# Mutations in a nanobody against a bacterial PAS domain-containing protein

The target was a bacterial PAS domain-containing protein, possibly a single domain of it.

Target sequence: MFHPDTQFLIDHWTSLSRRTGTRAGIPARAAVEPAALGLRLPRVFMAERPGEDAVVRLAGGWIEDFHGEWLKDQPLLSLWRPASRPLVAAALTQTLREARPVVLIAQAGQAAAQIEIALVPLRGPSGEPDRVLGLYAPSATLTLASDESRLLTARVSIGVGEAARAPLSLAAAHGRRLA

Starting nanobody, numbered sequentially rather than by an antibody scheme: QVQLVESGGALVQPGGSLRLSCAASGFDSSIDEMRWYRQAPGKEREWVAAIETELGITTYEDSVKGRFTISRDDARNTVYLQMNSLKPEDTAVYYCAAVRIIRGGRRGPEGEYLHWGQGTQVTVSS

Co-folded model of the target and the binder:
Amino acid sequence: MFHPDTQFLIDHWTSLSRRTGTRAGIPARAAVEPAALGLRLPRVFMAERPGEDAVVRLAGGWIEDFHGEWLKDQPLLSLWRPASRPLVAAALTQTLREARPVVLIAQAGQAAAQIEIALVPLRGPSGEPDRVLGLYAPSATLTLASDESRLLTARVSIGVGEAARAPLSLAAAHGRRLA
Amino acid sequence: QVQLVESGGALVQPGGSLRLSCAASGFDSSIDEMRWYRQAPGKEREWVAAIETELGITTYEDSVKGRFTISRDDARNTVYLQMNSLKPEDTAVYYCAAVRIIRGGRRGPEGEYLHWGQGTQVTVSS
């Protein structure tokens, strides 16, 4: 059972996916209306590119306050402890390649406070599936001291629904994009 | 490198409507938002509306809220300003700007760098 905001993003994205009429079902970023996200906007981010190359394009104020830094143009994986980066990179690739939501169960601080991070794929302005919209859904009891590390630990990655993606056409001959 | 060309300025009667366009070229990933500004005769240039590049979040100056709408078309790389219920005080040269936010470390931005278009004249007169 997911946090209500995690479930909201899953449901909202799924509705947009059904409207695309495309084989992959990945909506354009413009299909996401900021007003529909509502009070969740401070906890929303947008990343570009799959896997290890992902960079933050936009982050809401709650996320920037939580991490204590300005996030645009930073590597997304720099927010995660090194041991967690392979799982997070795989989740970013999975949501884009499989055209479905992925939920990361993350932890922060010495009390291991839980944060759900929902990831959904979007097409960027070129029409390519190169954007990931994310939403932090912290537990109601999340409290960190001012001197605690804000690096995240990834515990679990959960693909939601069925993988709908056909094999990637013209994936690089080197196979780096195939998870 | 960024080039912006505004169009659509015209003479219109009070209560009328007008749509301005800003065609952009030479964009790179460092552009954080697109904005409209205006400058009335004898006054300083003032901000009117903004649209954030990635998610399309919009903001407006108080005097235009509810009357003006900023929007974008990714496919045409164009930003619009729909102006309704125009008033004589809306008379101005309207400028499109592409904004790059300058990073100042962990505490957020140090400032902004703006690329300006040439402007388009809007005149609201009975």

All structures and effects on binding described here were computed, and none was measured.

## I31Y, R103Q and G108D

The mutant carrying I31Y, R103Q and G108D showed a large loss of predicted affinity relative to the starting design. Before the mutations, I31 in the binder's CDR1 only grazed target K72. In CDR3, R103 lay against target W70 and G108 made slight contact with the same residue.

The mutant could not be placed on the target with confidence, so its contacts were unknown. Glutamine may have covered the tryptophan less well than the longer arginine, but any of the three mutations could have been responsible. None was kept.

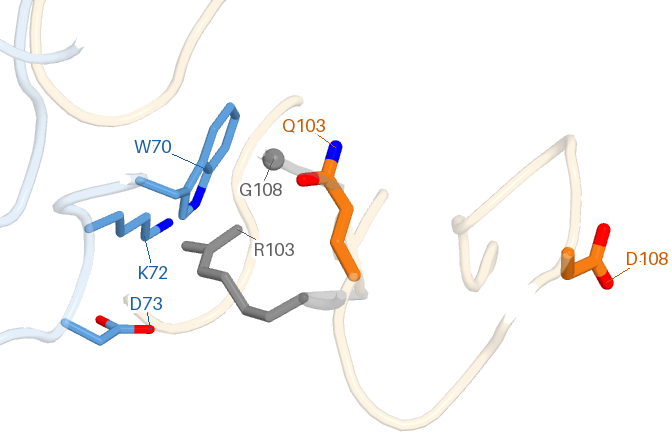
R103Q and G108D are overlaid on the earlier design's pose near target W70, K72 and D73, with old side chains in gray, new ones in orange and target residues in blue. In every panel, a dashed line is a polar contact in that particular model; the text counts only contacts that most of the models share.

## I57V

Under I57V, predicted binding to the target was about the same as for the starting design. I57 in the binder's CDR2 rested against target P34, and valine did so too. Both side chains are branched and nonpolar, and the extra carbon of isoleucine appeared unnecessary for meeting the proline ring. The starting sequence remained the best design so far.

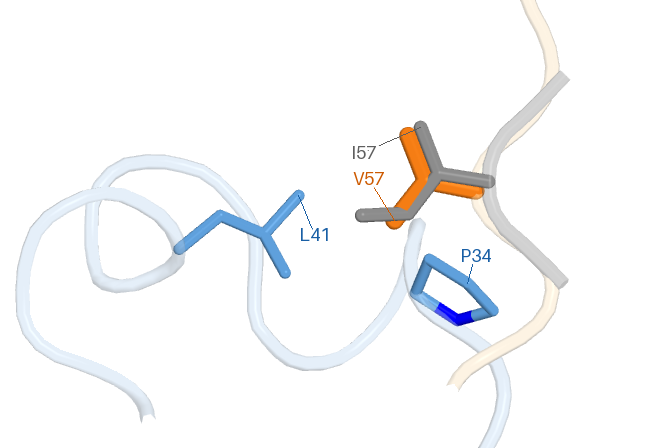
I57V is shown beside target P34 and L41.

## G104V

Our calculations indicated that G104V strongly disfavored complex formation with the target. G104 in the binder's CDR3 had no consistent contact with the target, and the mutant gave no reliable bound arrangement, so contacts did not explain the result. Glycine allows backbone shapes that valine cannot easily adopt, and the loop may have needed one of them. Glycine was retained.

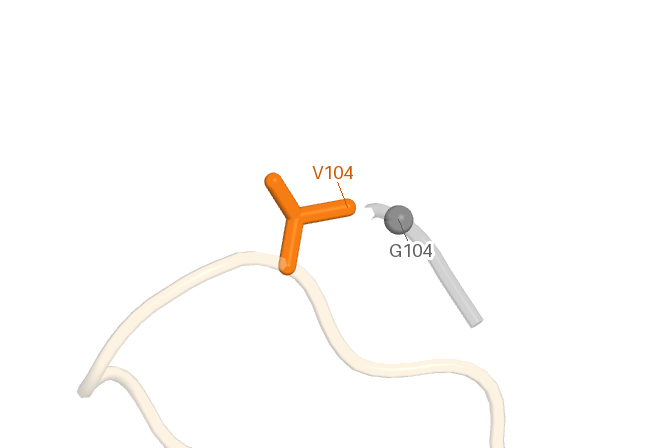
G104V is overlaid on the earlier design's pose, with no target residue near enough to be drawn.

## D32Q

Following D32Q, the modelled complex showed severely impaired binding. D32 in the binder's CDR1 had packed against target K72 and formed a salt bridge with it. Glutamine can make hydrogen bonds but has no negative charge to pair with lysine. Losing that pairing was a plausible cause, although the mutant's position on the target was too uncertain to inspect. The mutation was dropped.

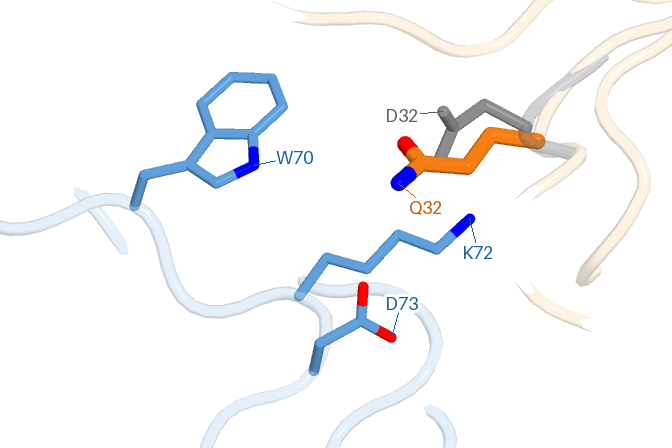
D32Q is overlaid on the earlier design's pose near target W70, K72 and D73.

## I57V, P109I and L114Y

Combining I57V, P109I and L114Y gave a gain in predicted affinity over the starting design. Binder V57 preserved the contact with target P34. In CDR3, P109 had packed against target W70, whereas I109 only brushed it, and position 114 had no consistent target contact as either leucine or tyrosine. Elsewhere, binder I101 lost its packing with target W70, as did binder R106 with target E69.

These contact changes did not account for the gain. I57V had been neutral alone, which suggested a role for the CDR3 mutations, perhaps through a loop freed from proline's backbone constraint, but neither was tested separately. All three were carried forward in the new best design so far.

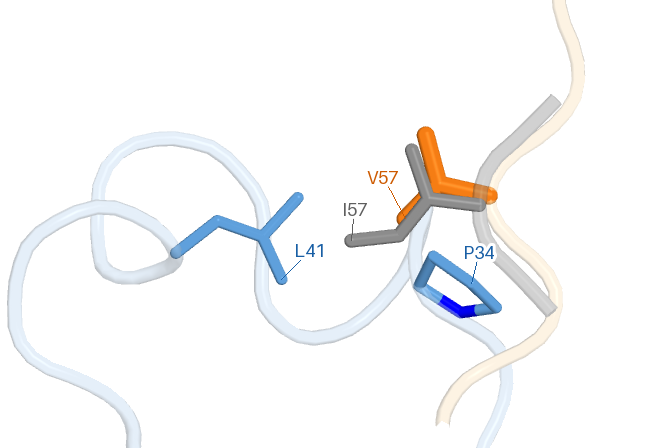
The I57V mutation of this mutant is shown with target P34 and L41.

## E52T, E54R and G105R

With E52T, E54R and G105R, binding was predicted to be far worse than for the best design so far. In the binder's CDR2, E52 had leaned on target L58. E54 had formed salt bridges with target R29, R57 and R131 while packing against target R57 and L58. G105 in CDR3 had only skimmed target W70.

No dependable placement emerged for the mutant. An arginine at binder position 54 would face a cluster of positive charges, making repulsion a likely contributor, though its effect could not be separated from those of the other mutations. The set was discarded.

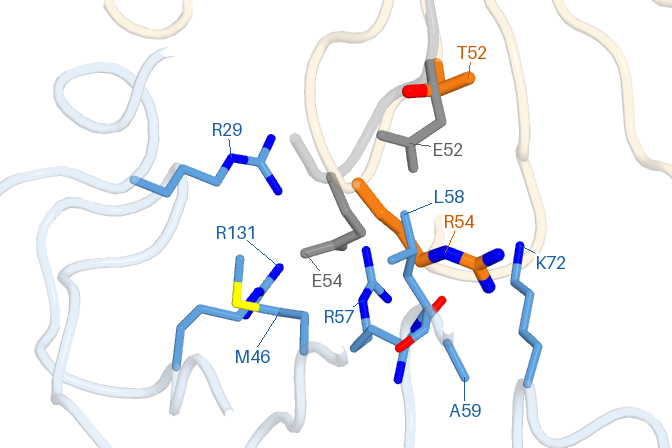
E54R and E52T are overlaid on the earlier design's pose among target residues including R29, R57, L58 and R131.

## R106Y

The calculations indicated that R106Y made complex formation much less favorable. In the best design so far, binder R106 in CDR3 made only glancing contacts with target D65, G68 and W70. With tyrosine there, the binding geometry was uncertain.

Such light contacts hardly explained so large a loss. The arginine may have supplied longer-range attraction to the acidic patch around target D65, or the rigid ring may have fitted the loop poorly. R106 stayed.

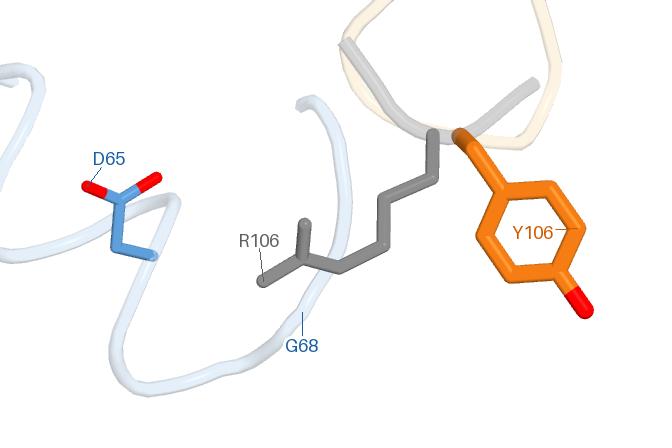
R106Y is shown near target D65 and G68.

## D32I

After D32I, the complex showed greatly weakened binding in the prediction. Isoleucine put a branched, nonpolar side chain where the binder's aspartate had packed and paired with target K72, and no trustworthy bound structure resulted. Since polar glutamine and nonpolar isoleucine both fared badly, the negative charge was probably what mattered. D32 was retained.

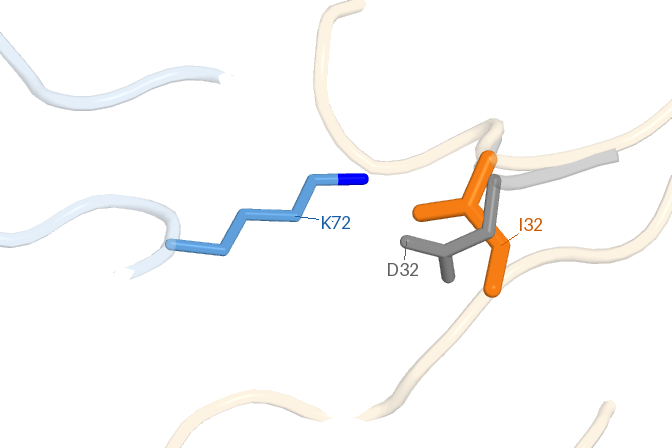
D32I is overlaid on the earlier design's pose next to target K72.

## G108R

The G108R mutant gained predicted affinity over the best design so far. Like the glycine it replaced, R108 in the binder's CDR3 made only slight contact with target W70. The changes lay in its neighbors: binder R107 gained packing against target G68, and binder I109 settled against target W70. Binder R103 also came close to target K72, a potentially unfavorable meeting of positive charges.

The benefit therefore seemed indirect, perhaps because replacing a flexible glycine favored a loop shape that fitted the target more closely. G108R joined I57V, P109I and L114Y in the best design so far.

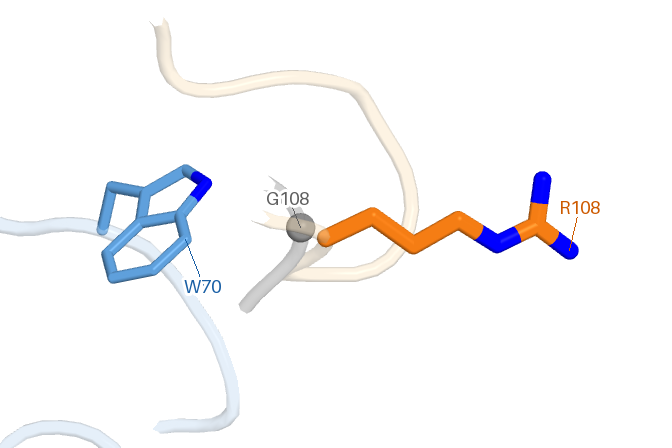
G108R is shown beside target W70.

## S30N, E54F and R107G

Under S30N, E54F and R107G, computed binding to the target was far worse. Binder S30 in CDR1 had only grazed target K72, but the other two residues were deeply involved. Binder E54 had paired with target R29, R57 and R131. R107 in CDR3 had formed salt bridges with target E64 and D65 and lain along target E64, G68, E69 and W70.

The mutant had no convincing position on the target. Neither phenylalanine nor glycine can form a salt bridge, so two charged anchors were probably lost at once, though their shares of the effect were unknown. None of the mutations was kept.

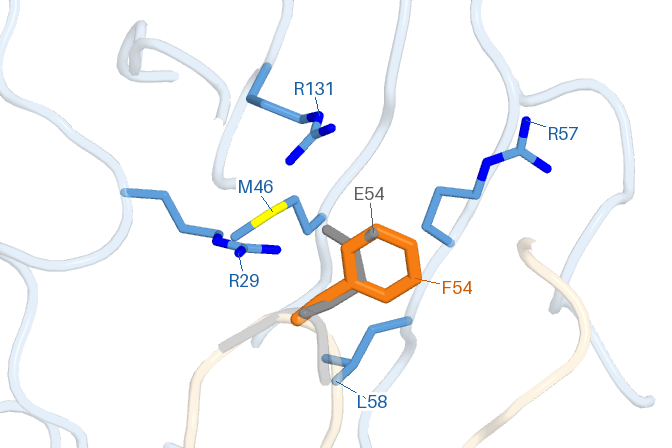
E54F is shown with target R29, M46, R57, L58 and R131.

## R103M

Our calculations indicated that R103M strongly disfavored formation of the complex. Methionine at this CDR3 position still packed against target W70, and it removed the positive charge near target K72. However, the backbone hydrogen bonds from binder S29 to target K72 and from binder G104 to target W70 disappeared, along with the packing of binder R107 against target G68.

Arginine thus appeared to support the surrounding contacts, which may have outweighed any repulsion from the lysine. R103 remained.

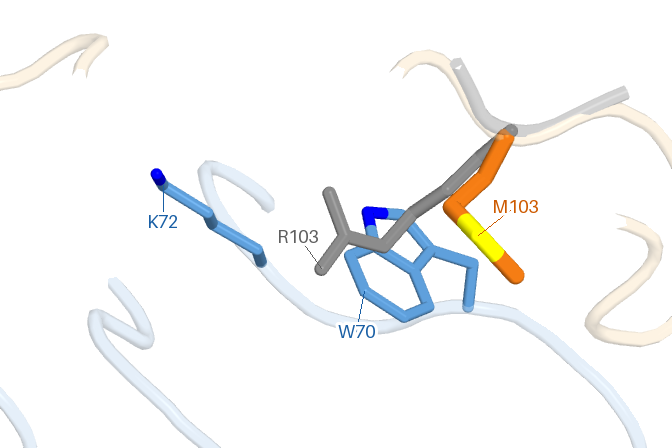
R103M is shown with target W70 and K72.

## R107Y

Following R107Y, the modelled complex showed impaired binding. The binder's tyrosine still lay against target G68, E69 and W70, and it made a hydrogen bond to target D65. It lacked the arginine's salt bridges with target E64 and D65, as well as the packing against E64. A large neutral side chain could apparently fill much of the space without satisfying the acidic patch as well. The mutation was not adopted.

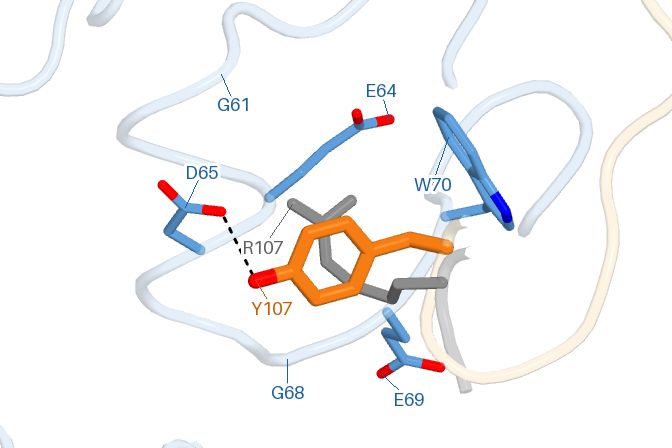
R107Y is shown among target residues including E64, D65, G68, E69 and W70.

## R107D

The R107D mutant showed a large loss of predicted affinity. The short aspartate kept none of the arginine's packing or salt bridges and placed a negative charge near target D65. Binder R106 picked up a salt bridge with target D65 and packing with target E69, and binder R103 no longer sat close to target K72. Meanwhile, target W70 lost its hydrogen bond with binder G104 and its packing with binder I109.

The neighboring arginine apparently could not compensate. The order at position 107, positive ahead of neutral ahead of negative, suited an acidic target surface. R107 was retained.

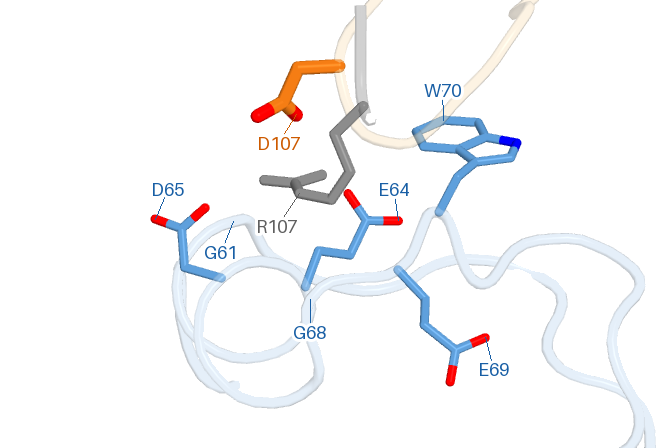
R107D is shown among target residues including E64, D65, G68, E69 and W70.

## R103S

With R103S, binding was expected to be far worse than for the best design so far. Serine kept packing against target W70, added a hydrogen bond to it and removed the like charge near target K72. Binder D32 also gained packing with target K72, as did binder E54 with target M46.

As with methionine, however, the backbone hydrogen bonds of binder S29 and G104 to the target were lost, and this time binder R107 stopped packing against target W70. The shared losses suggested that R103 helped organize this part of the interface in a way the new contacts did not replace. The mutation was dropped.

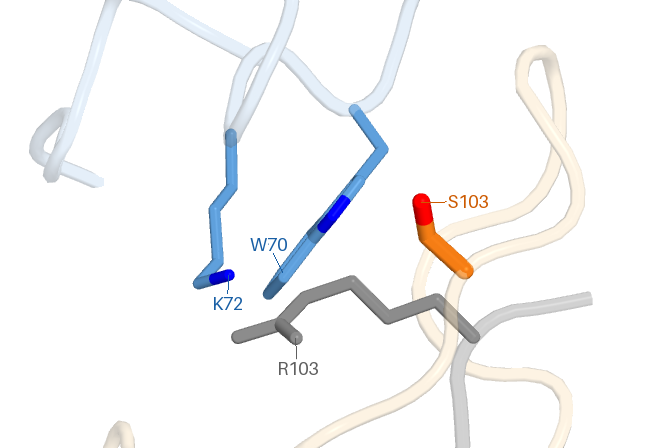
R103S is shown with target W70 and K72.

## D32R, G56N and R107K

The calculations indicated that D32R, G56N and R107K together heavily disfavored complex formation. Binder D32 had paired with target K72, binder G56 in CDR2 had lightly touched target P34, and binder R107 had bridged target E64 and D65. The mutant could not be positioned reliably.

D32R would set a positive charge against the lysine, and the result agreed with the other losses at that position. R107K preserved the charge, but this combination could not show whether lysine alone would be tolerated. None of the three was carried forward.

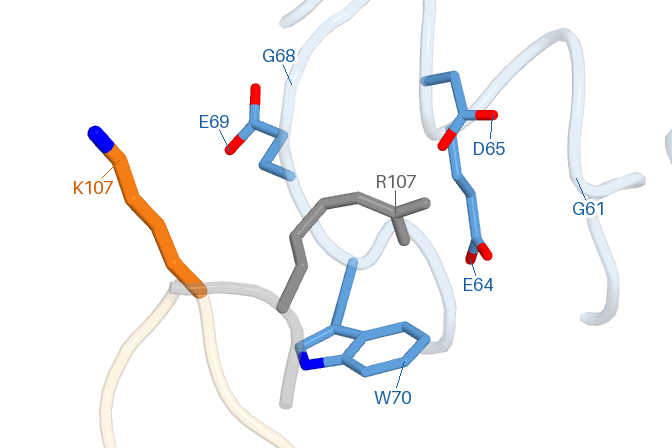
R107K is overlaid on the earlier design's pose among target residues including E64, D65 and W70.

## The final design: I57V, G108R, P109I and L114Y

The best design overall carried I57V, G108R, P109I and L114Y. Its predicted binding was far better than that of the starting nanobody, and its interface was modelled with confidence.

Final sequence: QVQLVESGGALVQPGGSLRLSCAASGFDSSIDEMRWYRQAPGKEREWVAAIETELGVTTYEDSVKGRFTISRDDARNTVYLQMNSLKPEDTAVYYCAAVRIIRGGRRRIEGEYYHWGQGTQVTVSS

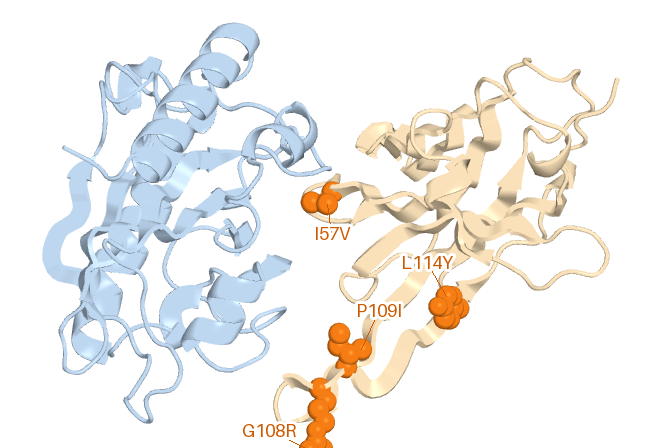
The whole final complex is shown with the target in pale blue, the binder in pale orange and the side chains that differ from the start as orange spheres.

## What the predictions favored against this target

The predictions favored a binder that matched the target's separate charged patches. Acidic side chains met the basic ones: binder E54 paired with target R29, R57 and R131, binder D32 with target K72, and framework D74 with target R29. Of these, only D32 was mutated alone. The acidic patch at target E64 and D65 was best served by the long, positive arginine at binder position 107.

Target W70 was the center of CDR3 packing, meeting binder R103, R107 and I109 and forming a backbone hydrogen bond with G104. In CDR2, binder E52 and L55 covered target L58, and either valine or isoleucine at position 57 suited target P34. Arginine was favored over glycine at binder position 108, apparently through its effect on neighboring residues.

The predictions argued against removing or reversing the charges at binder positions 32 and 107, and probably 54. They also favored keeping R103, G104 and R106, even where a nearby like charge or sparse direct contact made them look replaceable.